# Side-chain changes in a helical minibinder against a NusG-like domain

The target is a NusG-like N-terminal domain-containing protein from an Acidobacteriota bacterium, and the binder is a 79-residue minibinder. All structures and effects on binding described here are computed by a prediction model, not measured.

Target sequence: MRGPTSEQQWFAVWVRSRHEQVVREQLEQKHFEAFLPTITRWSRWKDRKKKIDWPLFPGYCFARFNPADTLPILKCTGVVNIVSFEGKPASIPDFELDSIRLLVGSELQFDPCPMIREGSMVEVIHGPLRGVIGRLMRKDAQRARLVLSVDLIGQAVSVEVDAADVKPY

Starting design: SLEILARVLSAIAYIMFLIYRNPISLAVKDPELREYYLRRLEEAMREARRAASEFDFKRSYEKMLEMTRILDEAERAGQ

The binder rests mainly on its first helix. Its R7, V8, A11 and Y14 lie along the target helix spanning F95 to L103, with R7 hydrogen-bonded to target S99. Further along, binder I15 and I19 meet an aromatic patch formed by target F57, Y60 and F62. Binder R21 and the second helix's L38 both contact target F85, while binder R49 forms a salt bridge with target E96. From the third helix, binder Y61 hydrogen-bonds to the backbone of target S149.

Each mutant is compared with the baseline, the best design up to that point. Mutations always refer to the binder.

## The middle of the first helix

Binding is evaluated for A11N with T68Y, a pair predicted to hurt it severely. In the baseline, A11 sits against target E96 and I100, while T68 in the third helix has no consistent partner. The model cannot place the mutant with confidence. A larger, polar asparagine may fit poorly where a methyl group meets the target helix, although the tyrosine could also contribute.

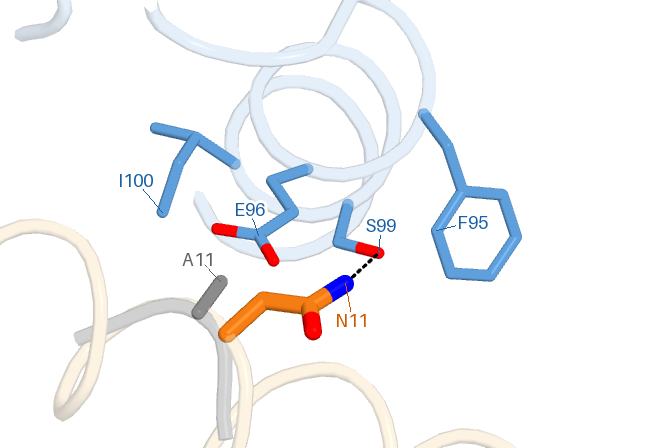
Close-up of A11N near target F95, E96, S99 and I100, with the old side chain in gray, the new one in orange and target residues in blue. In every panel, a dashed line is a polar contact in that particular model; the discussion ignores those that don't recur across predictions.

In comparison to the baseline, the binder carrying A11K and Y61R shows a large loss of predicted affinity. Again, no reliable binding mode emerges. Lysine might seem a suitable partner for target E96, but its long chain probably lacks room at position 11. Y61R also replaces the tyrosine that bonds to target S149, so the loss cannot be assigned to either mutation.

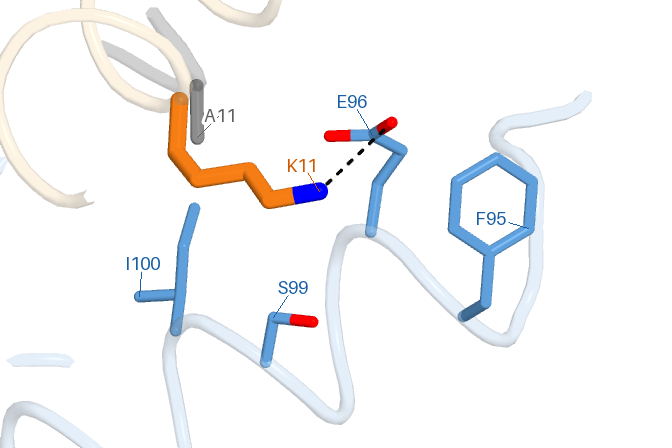
Close-up of A11K with target F95, E96, S99 and I100.

Against the target, L5M with I15E makes for a far worse binder in the model. L5 only grazes target L108 and L129, and methionine finds no lasting contact. I15 rests against target F57, F62 and I100, whereas E15, in a different binding pose, lies by target M137 and forms salt bridges with R138 and R145. The hydrophobic patch probably disfavors a charge, and the new ionic pairs evidently do not compensate.

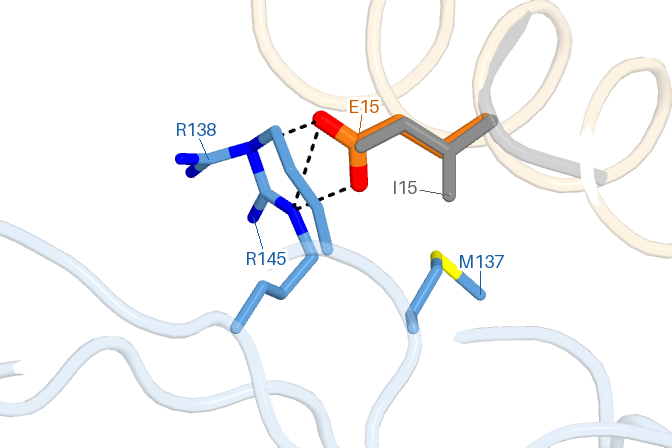
Close-up of I15E with target M137, R138 and R145, the old binder overlaid on the new pose.

When V8M and I15R are introduced into the baseline, predicted binding is greatly weakened. V8 originally contacts target L103 and I15 the hydrophobic patch, but the mutant has no dependable placement. With both charges now tried at position 15, a likely common problem is the cost of burying a charged group among nonpolar side chains. The share due to V8M is unknown.

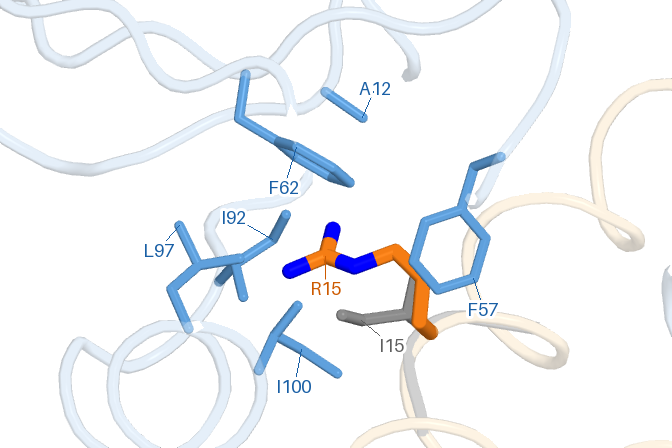
Close-up of I15R with target F57, F62, I92 and I100, the mutant overlaid on the baseline pose.

The mutant combining I4Y and A11L is predicted to bind the target far worse. I4 has only a glancing contact with target L102, and the model finds no convincing complex after the changes. Leucine is nonpolar and favors helices, so if position 11 is responsible, bulk is a better explanation than polarity.

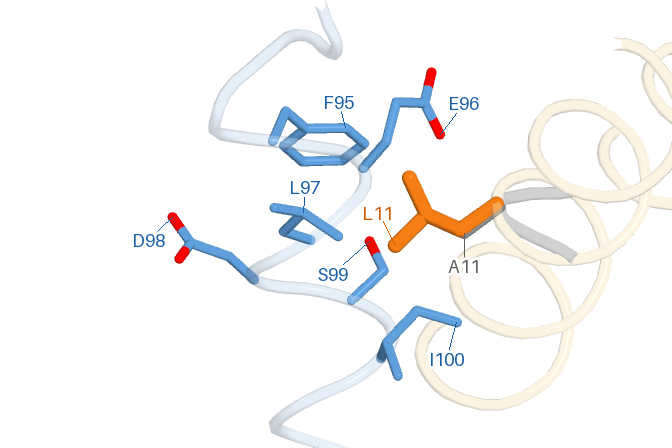
Close-up of A11L with target residues F95 to I100, the mutant overlaid on the baseline pose.

## The face along the target helix

Evaluation of S10F with L65I indicates that the pair hurts predicted binding. S10 brushes target E96, while the new phenylalanine lies against target F95. In the third helix, I65 reaches target D151, where leucine had no regular partner. Pairing aromatic rings is often favorable, and these added contacts do not explain the decline.

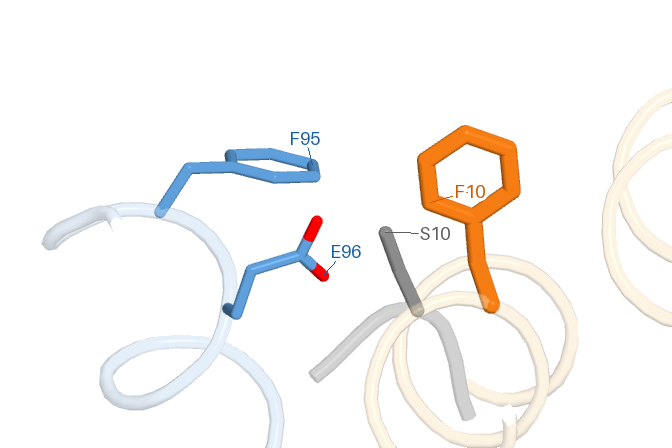
Close-up of S10F with target F95 and E96.

Relative to the baseline, the binder carrying L2H and A11E shows a steep drop in computed affinity. L2 makes only marginal contact with target P128, and the mutant cannot be positioned reliably. Glutamate at position 11 would bring a negative charge close to target E96. Repulsion may add to the problem, but the feature shared by every replacement of A11 so far is greater size.

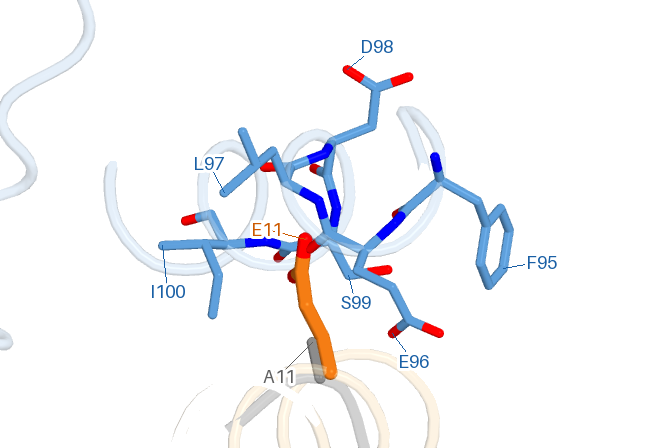
Close-up of A11E with target residues F95 to I100, the mutant overlaid on the baseline pose.

R7E with L9F makes for a worse predicted binder. R7 extends across target F95, S99 and L102 and hydrogen-bonds to S99. The binder moves in the mutant, and the shorter glutamate retains only F95. Neither leucine nor phenylalanine at position 9 engages the target consistently, so the loss of arginine's reach and hydrogen bond is the more likely cause.

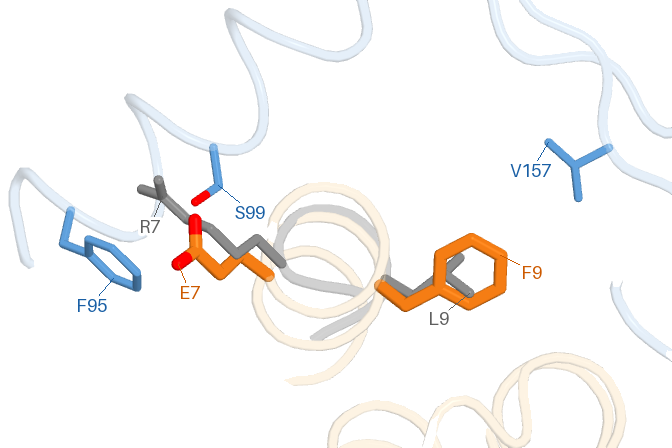
Close-up of R7E and L9F with target F95, S99 and V157, the old binder overlaid on the new pose.

## The aromatic patch and its surroundings

When L5E and I19M are introduced, modelled binding is improved. I19 contacts target F57 and Y60, and methionine keeps both while also reaching F62. Its flexible, unbranched chain plausibly fits among the rings more readily. E5 rests against target L108, which leucine only skimmed. The binder also resettles, bringing its V8 against target L108 and its L9 and I12 against target F110. The two mutations are not tested separately, and both are carried into the new baseline.

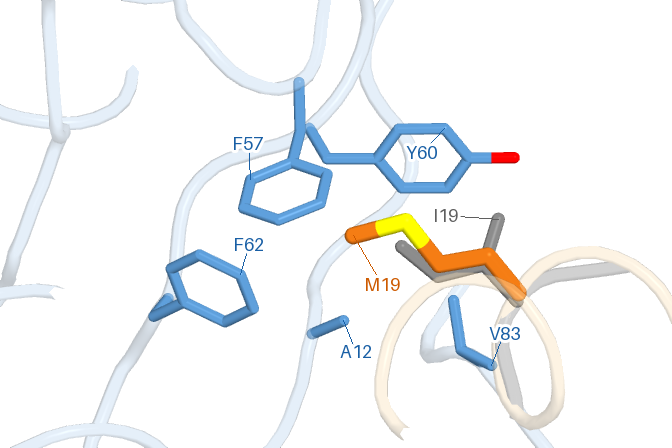
Close-up of I19M with target F57, Y60, F62 and V83, the old binder overlaid on the new pose.

The P23R and T68D mutant is predicted to bind the target better. P23 has no stable contact, whereas arginine lies against target W14. Arginine often pairs well with tryptophan, and removing proline may also relax the helix. In the current baseline, T68 contacts target R117 and hydrogen-bonds to the backbone of P114; aspartate gives these up and merely approaches E118.

Elsewhere, binder N22 gains contact with target V83 and a hydrogen bond to the S84 backbone, and binder I15 reaches target I92. Binder V8, L18 and L65 lose their hold on target L108, I92 and P114, respectively. The gain may come from this broader rearrangement, and both mutations are carried forward.

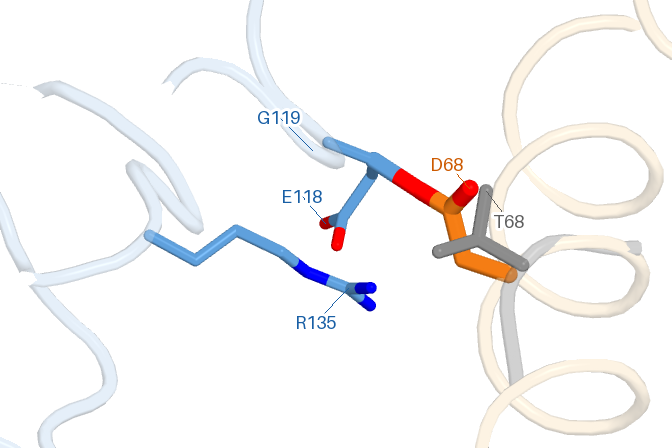
Close-up of T68D with target E118, G119 and R135, the old binder overlaid on the new pose.

A11V with R23Y, evaluated on this baseline, is predicted to hurt binding substantially. Valine still contacts target E96 and I100, but the binder is displaced: its R7 loses target L102, its I12 loses F57, and its I15 loses I100. Y23 keeps only slight contact with target W14. The pattern suggests that even a modestly larger side chain at position 11 wedges the helices apart, though R23Y may contribute.

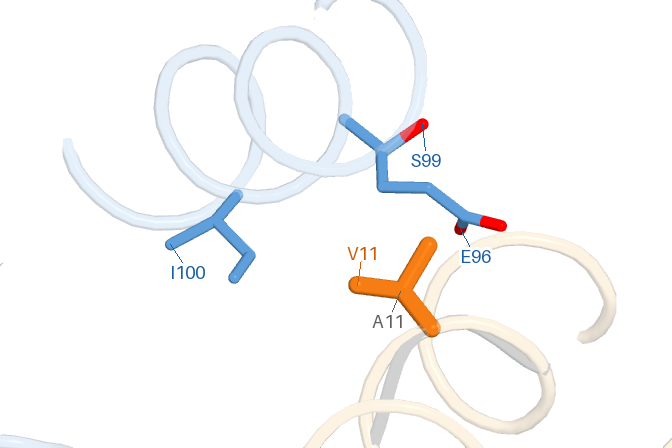
Close-up of A11V with target E96, S99 and I100, the old binder overlaid on the new pose.

Compared with the baseline, the binder carrying R23G and D68Y shows essentially no change in predicted affinity. Glycine gives up target W14, which binder L26 now contacts instead, and binder I15 loses target I92. Y68 goes beyond aspartate's faint contact with E118, lying against target P114 and K139 and hydrogen-bonding to the I116 backbone. Gains and losses may cancel, or both positions may simply be tolerant. Neither mutation is retained.

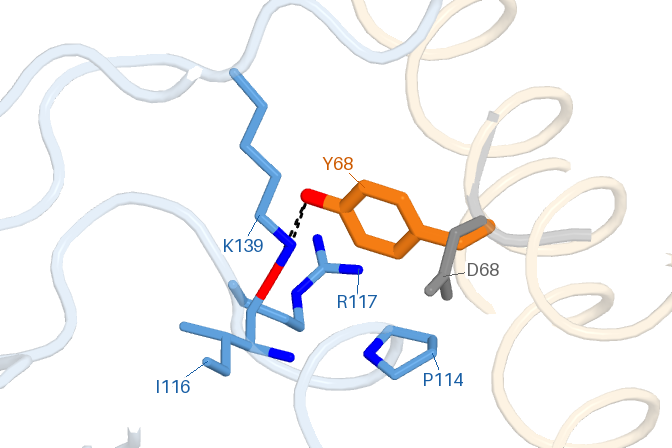
Close-up of D68Y with target P114, I116, R117 and K139, the old binder overlaid on the new pose.

## The target's F85 loop and neighboring residues

In the model, R21N with L26F makes for a worse binder. N21 still contacts target F85, but F26 loses leucine's light contacts with target W14 and N81, and binder A11 no longer reaches target I100. Asparagine may cover the F85 ring less effectively than arginine and is less favorable in a helix, but its effect cannot be separated from that of L26F.

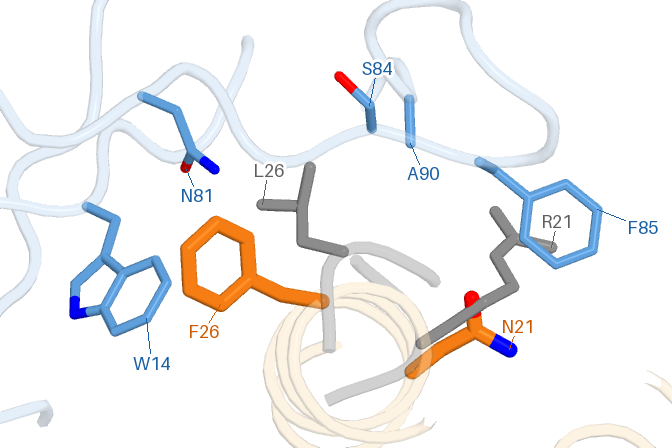
Close-up of R21N and L26F with target W14, N81, S84, F85 and A90.

When I15Q and Y61W are introduced, predicted binding is sharply weakened. In the baseline, I15 contacts target F57, F62, I92 and I100, and Y61 rests on target P114. The mutant yields no trustworthy arrangement. Glutamine is neutral, which suggests that polarity, even without charge, is unwelcome at position 15. The bulkier tryptophan at position 61 remains another possible cause.

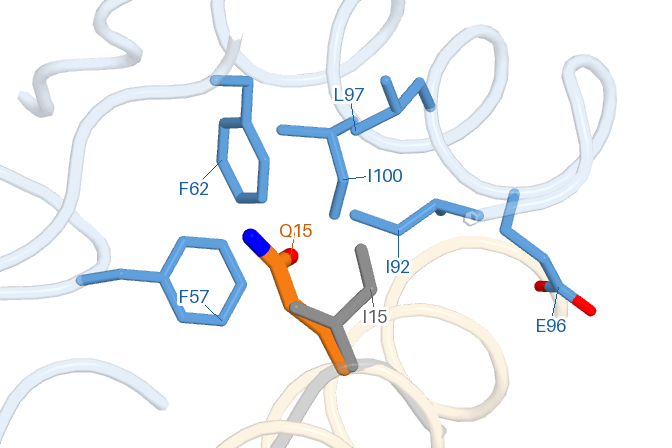
Close-up of I15Q with target F57, F62, I92 and I100, the mutant overlaid on the baseline pose.

The L18V and L38W mutant is expected to bind the target about as well as the baseline. L18 lightly touches target V83, S91 and I92, and valine is similarly loose near V83 and A90. W38 keeps leucine's contact with target F85, and binder L26 settles against target W14. Both sites appear to tolerate a change in nonpolar side-chain size, and the baseline stays as it is.

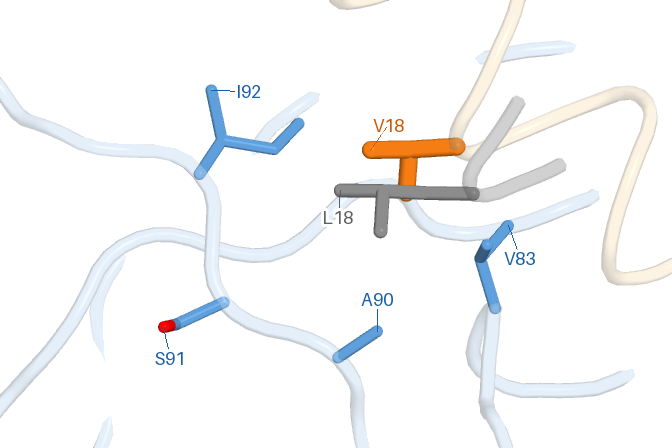
Close-up of L18V with target V83, A90, S91 and I92.

## What the target favors

The best design carries L5E, I19M, P23R and T68D. It is predicted to bind far better than the starting design, with a confidently modelled interface.

Final design: SLEIEARVLSAIAYIMFLMYRNRISLAVKDPELREYYLRRLEEAMREARRAASEFDFKRSYEKMLEMDRILDEAERAGQ

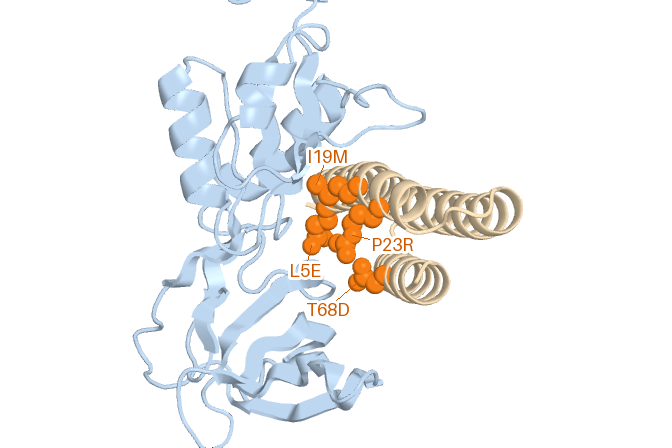
The final complex, with the target in pale blue, the binder in pale orange and side chains that differ from the start as orange spheres.

Because all mutations were paired, preferences at single positions are inferences. The predictions favor a binder helix that lies close to the target helix, with a small alanine at position 11 against target E96 and I100. They also favor nonpolar side chains over the aromatic patch: I12 on target F57, I15 on F57, F62, I92 and I100, and a flexible M19 across F57, Y60 and F62.

Around this core, the favored design uses long arginines, with R7 bonding to target S99, R21 contacting F85, R23 contacting W14 and R49 pairing with E96. Binder N22 supplies a hydrogen bond to the target S84 backbone, while binder V8, Y14, L38 and Y61 cover target L103, P93, F85 and P114, respectively. Positions 18, 23, 38 and 68 appear to allow some variation. The predictions argue most strongly against anything larger than alanine at position 11 and against polar or charged residues at position 15, and more moderately against replacing R7 with glutamate.